Engineer: The target is a DUF5659 domain-containing protein from unclassified Candidatus Dependentiae, possibly just one domain of it: MQCQYYQAIVDVPHTWFVCGILRNEDNLVFERTLETDPRILEFFVTAEQEAEFLDLMHYFISCGYLESLQKMENRLCC

The starting binder is a nanobody, numbered sequentially along its chain: QVQLVESGGGLVQAGGTLKLSCAASGSMSSMSYTAWYRQAPGKQRELVASIIGDRLIRYADSVKGRFTISKDNAENTLYLRMNSLKPEDTAVYYCKALYIDEHGLEVYWGQGTQVTVSS

Backbone model:
Amino acid sequence: MQCQYYQAIVDVPHTWFVCGILRNEDNLVFERTLETDPRILEFFVTAEQEAEFLDLMHYFISCGYLESLQKMENRLCC
Amino acid sequence: QVQLVESGGGLVQAGGTLKLSCAASGSMSSMSYTAWYRQAPGKQRELVASIIGDRLIRYADSVKGRFTISKDNAENTLYLRMNSLKPEDTAVYYCKALYIDEHGLEVYWGQGTQVTVSS
């Protein structure tokens, strides 16, 4: 199963809000900090849920909690 | 310790309308997430509608255009107005609230209110 892959820079003081909401959204996305730069969150999301995920990411961006959301090369599914 | 109490459920004919309420014993405005879920017999609990943060509203596809979520921070109450009810909307409806800060995450659930839609 193919997952869509994204990265974004998190506003550190709001990391708890972002991660708390994402964990509450059952089966929407798997997120974790990037090993090489922990200010970067990486996100794995199915194609079926990508639109719902992007709505949430754009909300976080509008609040100033995330920036630089980028879709990147495909990776193995979650 | 926040308590959530649902009300407004009951028996209604298909095509009918109900308005569910969820009264909170604490501040509704401080909740990072408020939502309605439902669980039909033999099914998993599913999201019906949610309010994330101050304004992001989401609906399950099966209820879009028929249901409206809202909250009244002055009354500490979350609402679900259900129009054009169908037998498949029959379920126990639950209120959920989430409080998130730098110290952690607290999840609150109500005990549920039964909605039964007869044909």

Where do they meet?

Analyst: On a largely helical patch, where the target offers hydrophobic Trp16, Phe17, Ile21, Leu56 and Tyr59 beside polar Asn24 and acidic Glu25 and Glu52. All structures and binding outcomes here are computed, not measured.

Engineer: Call the best design so far the parent. Binder Leu56, in CDR2, rests against target Leu56 and Tyr59. Is Leu56→Arg affinity-enhancing, affinity-reducing or affinity-neutral?

Analyst: Affinity-neutral, as predicted here, so the parent stays. Arginine keeps both contacts and adds a salt bridge to target Asp55. Binder Arg58 loses its hydrogen bond to the target's Glu52 backbone, perhaps offsetting that.

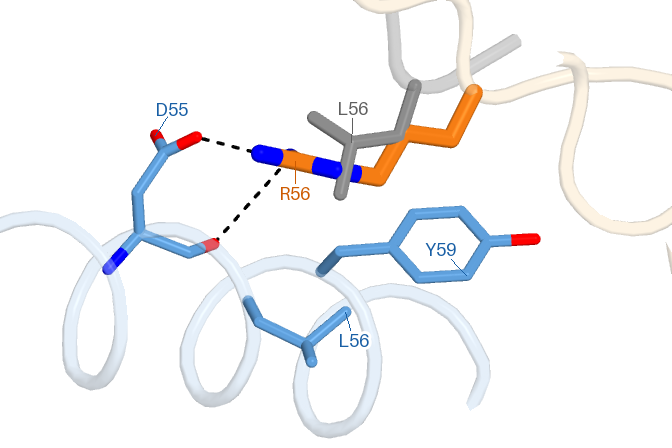
Leu56→Arg, with the old side chain gray, the new one orange, and target Asp55, Leu56 and Tyr59 blue. The close-ups each come from a single predicted structure, whose polar contacts are dashed; the text goes by what most predictions agree on, which may be fewer bonds.

Engineer: Say we engineer Leu105→Gln into CDR3, where leucine grazes target Gly20. Gain, loss or no real change?

Analyst: A predicted gain, making this the parent. Glutamine also only grazes Gly20, so the contacts don't explain it.

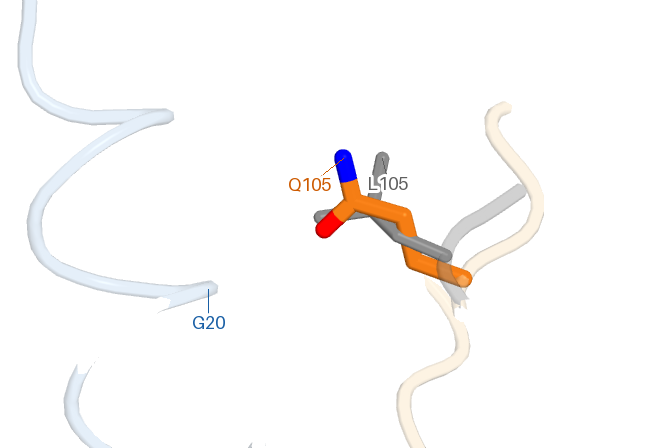
Leu105→Gln beside target Gly20.

Engineer: Ser32 in CDR1 touches target Phe17. What would you expect from Ser32→Phe?

Analyst: Expect weaker binding. No reliable pose emerges; the ring may be too bulky here.

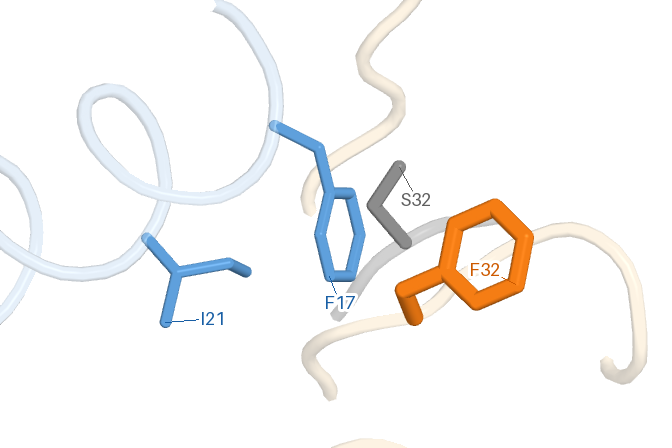
Ser32→Phe with target Phe17 and Ile21.

Engineer: Arg58 in CDR2 forms a salt bridge with target Glu25 and bonds to the Glu52 backbone. True or false: Arg58→Trp binds less tightly than the parent.

Analyst: True, in the prediction. Tryptophan lies against Glu52 but loses both polar links, probably a poor trade in an acidic region.

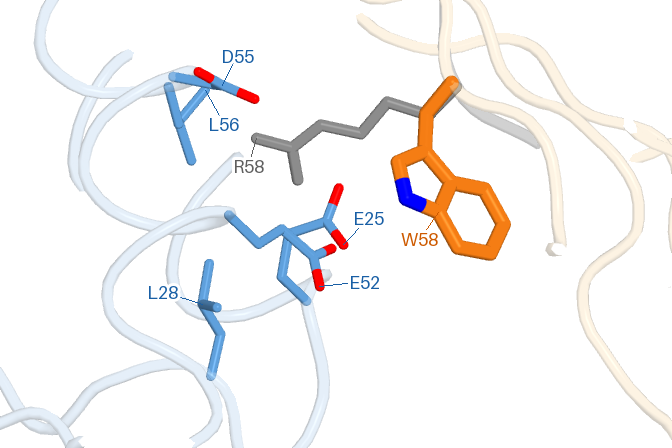
Arg58→Trp with target Glu25, Leu28 and Glu52.

Engineer: Binder Ser32 meets target Phe17, and Ile52 in CDR2 meets target Ile21 and Leu56. If I introduce Ser32→Tyr and Ile52→His, does binding go down?

Analyst: Yes, predicted binding drops sharply, with no dependable pose. Crowding or lost hydrophobic contact could be responsible; the mutations can't be separated.

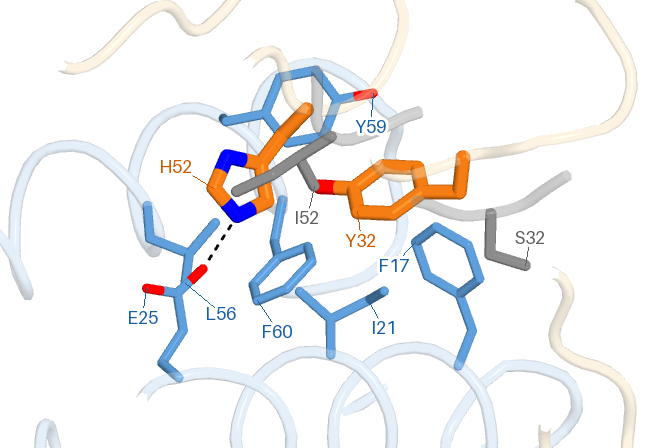
Ser32→Tyr and Ile52→His with target Phe17, Ile21 and Leu56.

Engineer: Back to the binder leucine against target Leu56 and Tyr59: categorise Leu56→Ile.

Analyst: Affinity-reducing, as modelled. Isoleucine keeps those contacts and reaches target Asp55. Binder Arg58 loses its backbone bond, but that also happens with the neutral Leu56→Arg, so branching near the backbone may be the trouble.

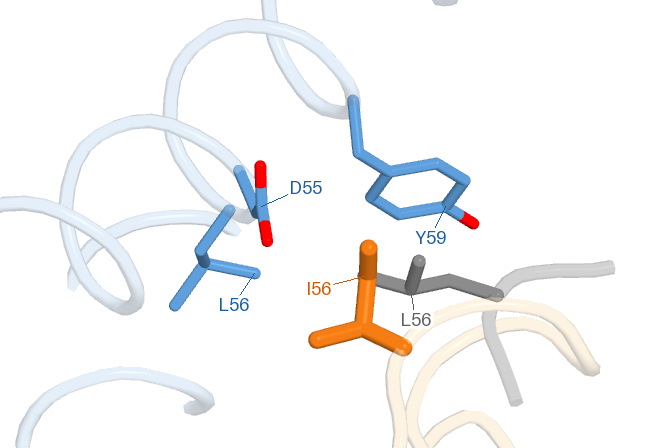
Leu56→Ile with target Asp55, Leu56 and Tyr59.

Engineer: Say we combine Leu56→Asn and Arg58→Ala, replacing that same leucine and the arginine linked to target Glu25 and Glu52. Gain, loss or no real change?

Analyst: A predicted loss, and the binder's placement is uncertain. Removing hydrophobic surface and removing positive charge may each contribute.

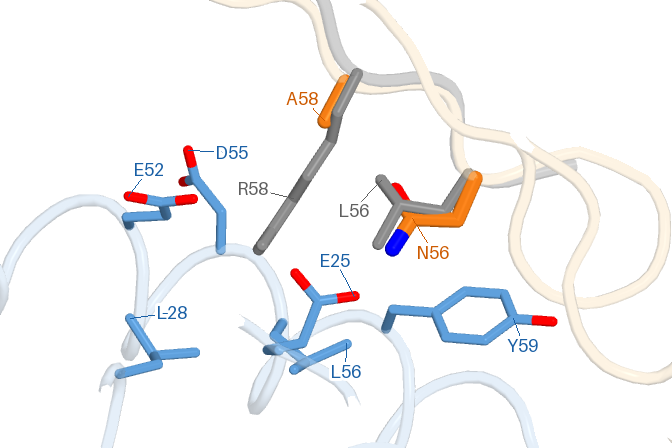
Leu56→Asn and Arg58→Ala with target Glu25, Glu52, Leu56 and Tyr59.

Engineer: Arg55 in CDR2 leans on target Tyr59 and hydrogen-bonds to Ser62. What would you expect from Arg55→Tyr?

Analyst: Expect weaker binding, likely. Tyrosine still meets Tyr59, but the Ser62 bond goes, and binder Ile52 leaves target Leu56. Either loss could matter.

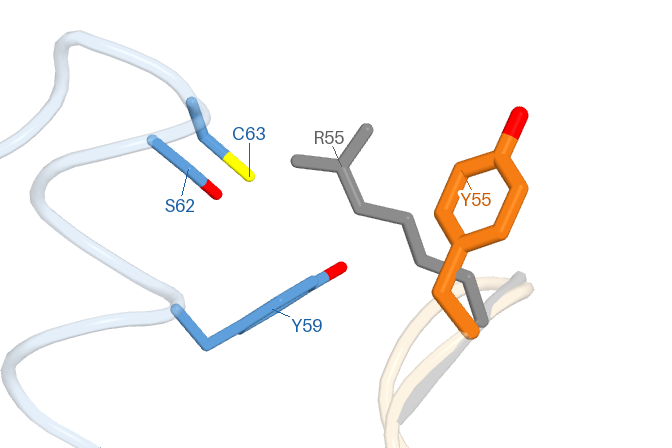
Arg55→Tyr with target Tyr59, Ser62 and Cys63.

Engineer: Binder Ile52 and Leu56 together cover target Ile21, Leu56 and Tyr59. True or false: Ile52→Asn with Leu56→Gln binds less tightly.

Analyst: True, far less tightly by prediction, with no convincing pose. Two polar amides probably suit this hydrophobic surface poorly, though their shares are unknown.

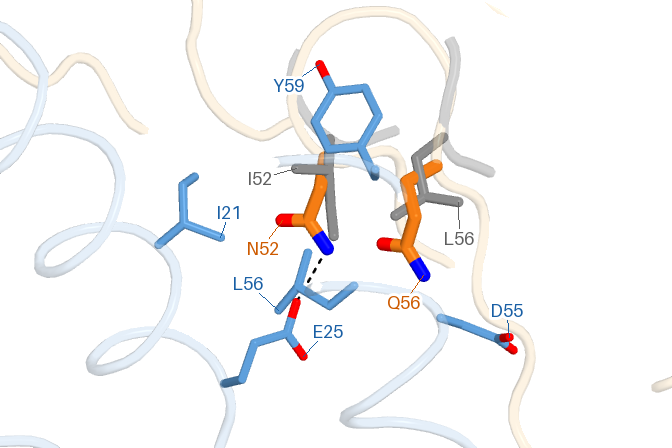
Ile52→Asn and Leu56→Gln with target Ile21, Leu56 and Tyr59.

Engineer: Binder Leu56 touches target Leu56 and Tyr59, while Glu102 in CDR3 has a backbone hydrogen bond with target Trp16. With Leu56→Phe and Glu102→Tyr, does binding go down?

Analyst: No, predicted binding holds steady, and the parent stays. Phenylalanine adds contact with target Asp55, and tyrosine rests on Trp16. Lost hydrogen bonds at binder positions 58 and 102 may cancel the added packing.

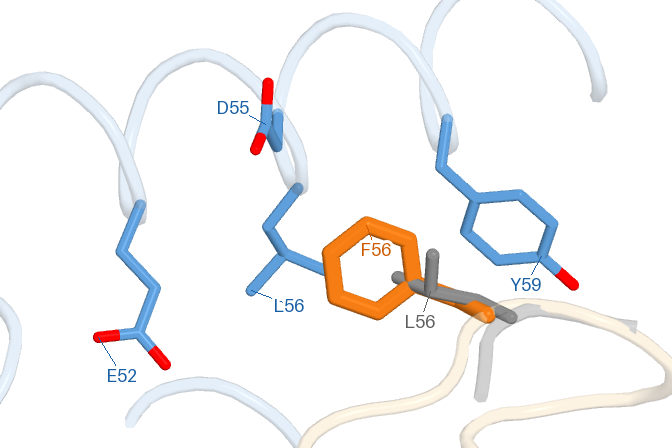
Leu56→Phe with target Glu52, Asp55, Leu56 and Tyr59.

Engineer: Binder Ser32 touches target Phe17, and Ile100 in CDR3 covers target Trp16, Gly20 and Ile21. Categorise Ser32→Met with Ile100→Asn.

Analyst: Computed to be affinity-reducing. Methionine reaches Phe17 and Ile21, while asparagine keeps only Trp16. Lost CDR3 packing is plausible, but this round isolates neither mutation.

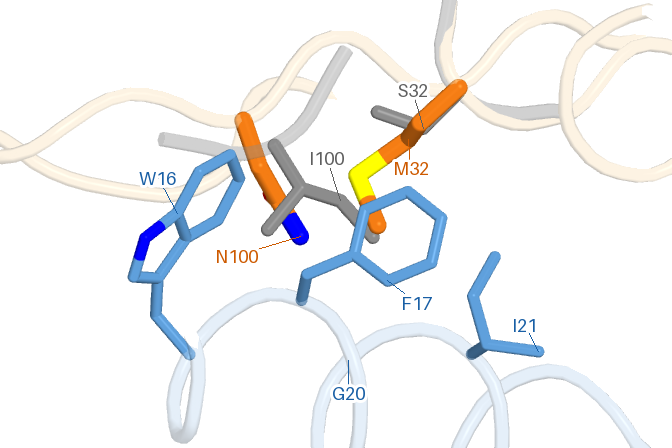
Ser32→Met and Ile100→Asn with target Trp16, Phe17, Gly20 and Ile21.

Engineer: Say we engineer Gly53→Met and Leu56→Phe into CDR2. The glycine scarcely reaches target Tyr59; the leucine meets target Leu56 and Tyr59. Gain, loss or no real change?

Analyst: A predicted gain, and both enter the parent. Methionine nestles against target Phe17, Tyr59 and Phe60, and phenylalanine against Asp55, Leu56 and Tyr59. Binder Tyr33 gains hydrogen bonds while Arg55 and Arg58 lose some. Flexible methionine suits aromatic surroundings and may be the source, since the earlier pair containing Leu56→Phe is neutral, but it isn't tried alone.

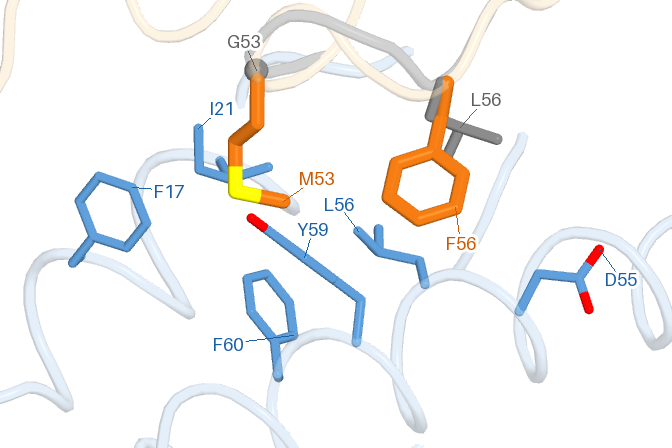
Gly53→Met and Leu56→Phe, the old binder laid onto the new pose, with target Phe17, Leu56, Tyr59 and Phe60.

Engineer: Tyr33 in CDR1 now touches target Asn24 and Glu25 and hydrogen-bonds to both. What would you expect from Tyr33→Leu?

Analyst: Expect much stronger binding; this becomes the parent. Leucine touches both without the hydrogen bonds, and binder Ser32 leaves target Phe17. Those losses don't explain the gain, though a smaller side chain may let its neighbours settle better.

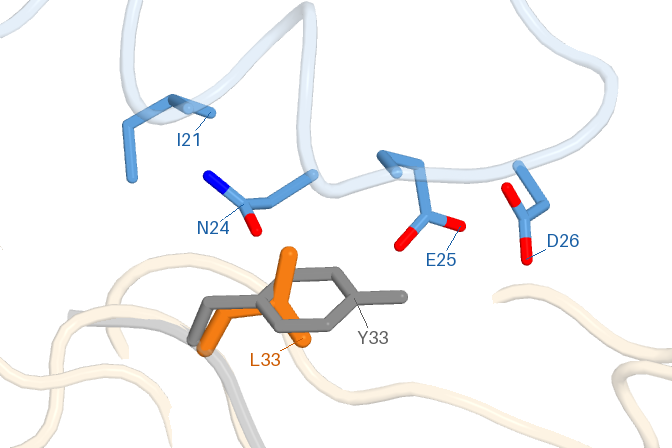
Tyr33→Leu with target Ile21, Asn24, Glu25 and Asp26.

Engineer: Binder Glu102 now rests on target Trp16. True or false: Glu102→Tyr alone binds less tightly.

Analyst: False; predicted binding is roughly equal, so glutamate stays. Tyrosine makes the same contact, suggesting that either side chain serves.

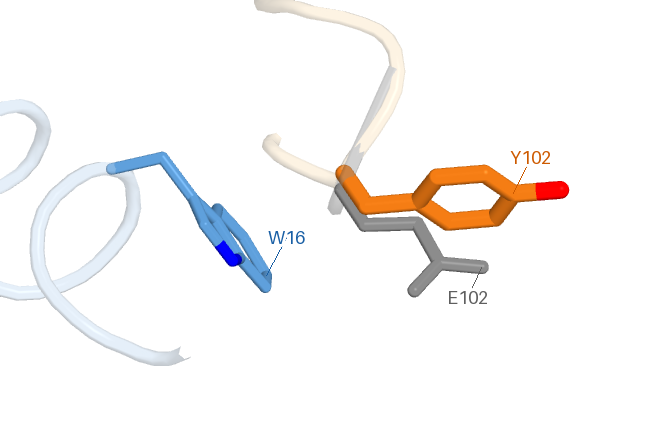
Glu102→Tyr beside target Trp16.

Engineer: Lys96 in CDR3 hydrogen-bonds to the target's Asn24 backbone. If I introduce Lys96→Leu, does binding go down?

Analyst: Yes, modelled binding drops steeply. Leucine finds no lasting contact, and hydrogen bonds vanish from binder Tyr37 to target Asp26 and from binder Arg58 to the target's Asn27 backbone. Lysine probably supports a polar network along this loop.

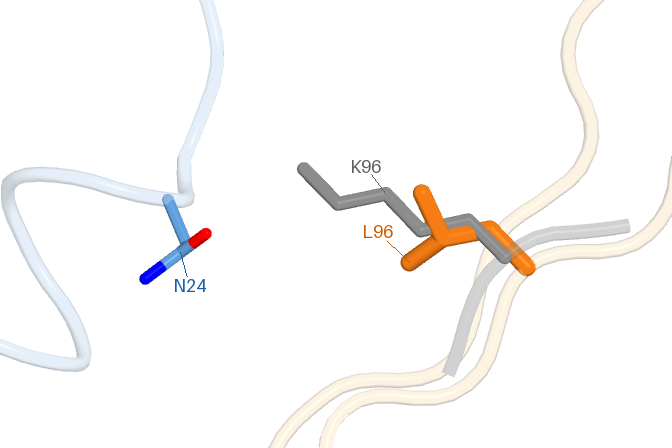
Lys96→Leu beside target Asn24.

Engineer: Binder Leu33 touches target Asn24 and Glu25. Binder Arg58 now pairs with target Glu25 and Glu52, touches Leu28, and bonds to Gln49 and the Asp26 and Asn27 backbones. Categorise Leu33→Lys with Arg58→Glu.

Analyst: Strongly affinity-reducing in the prediction, with no trustworthy pose. The target's acids would probably repel glutamate, although the lysine may also hurt.

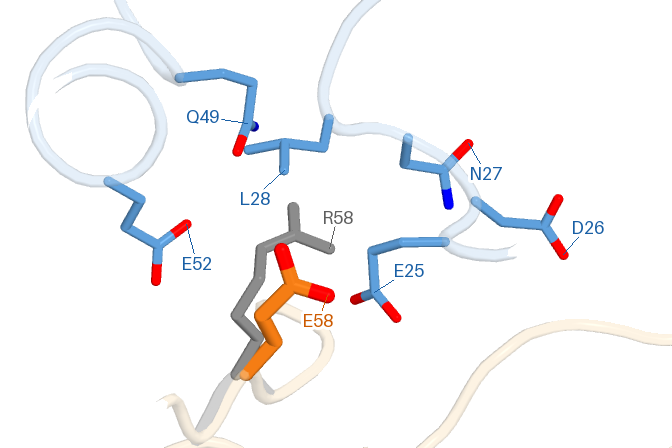
Arg58→Glu, laid onto the parent's pose, with target Glu25, Asp26, Gln49 and Glu52.

Engineer: Say we change only that arginine, with those same contacts: Arg58→Phe. Gain, loss or no real change?

Analyst: A large predicted loss. The ring touches target Leu28 and Glu52 but makes no salt bridges or hydrogen bonds. As with tryptophan, bulk apparently cannot replace them.

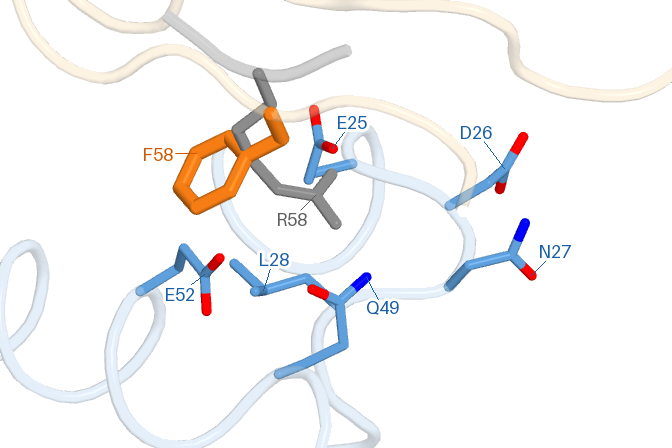
Arg58→Phe with target Glu25, Leu28, Gln49 and Glu52.

Engineer: Which design comes out best?

Analyst: The one carrying Tyr33→Leu, Gly53→Met, Leu56→Phe and Leu105→Gln, with a confidently modelled interface and far better predicted binding than the start: QVQLVESGGGLVQAGGTLKLSCAASGSMSSMSLTAWYRQAPGKQRELVASIIMDRFIRYADSVKGRFTISKDNAENTLYLRMNSLKPEDTAVYYCKALYIDEHGQEVYWGQGTQVTVSS

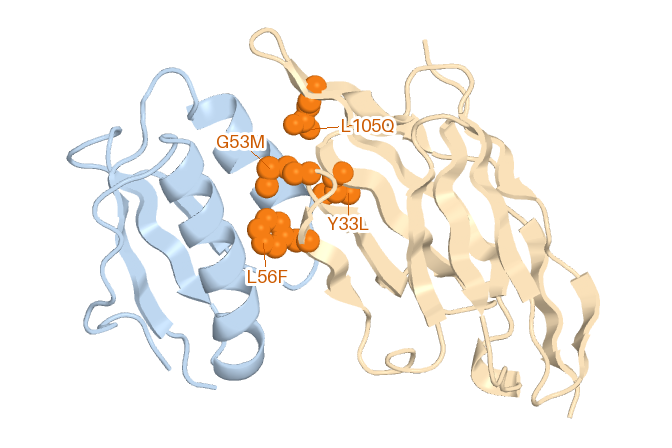
The final complex, target pale blue and binder pale orange, with the mutated side chains as orange spheres.

Engineer: What does this target want from a binder?

Analyst: The predictions favor positive charge and hydrogen-bond donors around the target's stretch from Asn24 to Leu28. Binder Arg58 and Lys96 appear central, joined by Tyr37, Ser50 and Gln105, which bonds to target Asn24 in the final model. At binder position 33, they strongly prefer leucine to tyrosine.

Against the target's helices they favor hydrophobic side chains: binder Met53 with Phe56, alongside the retained Ile100. Ile52 and Arg55 are worth keeping, while position 102 accepts glutamate or tyrosine.

They disfavor aromatic rings at binder positions 32, 55 and 58, isoleucine at 56 and leucine at 96. Amides at 52, 56 and 100 also fare poorly, though that evidence comes only from paired mutations.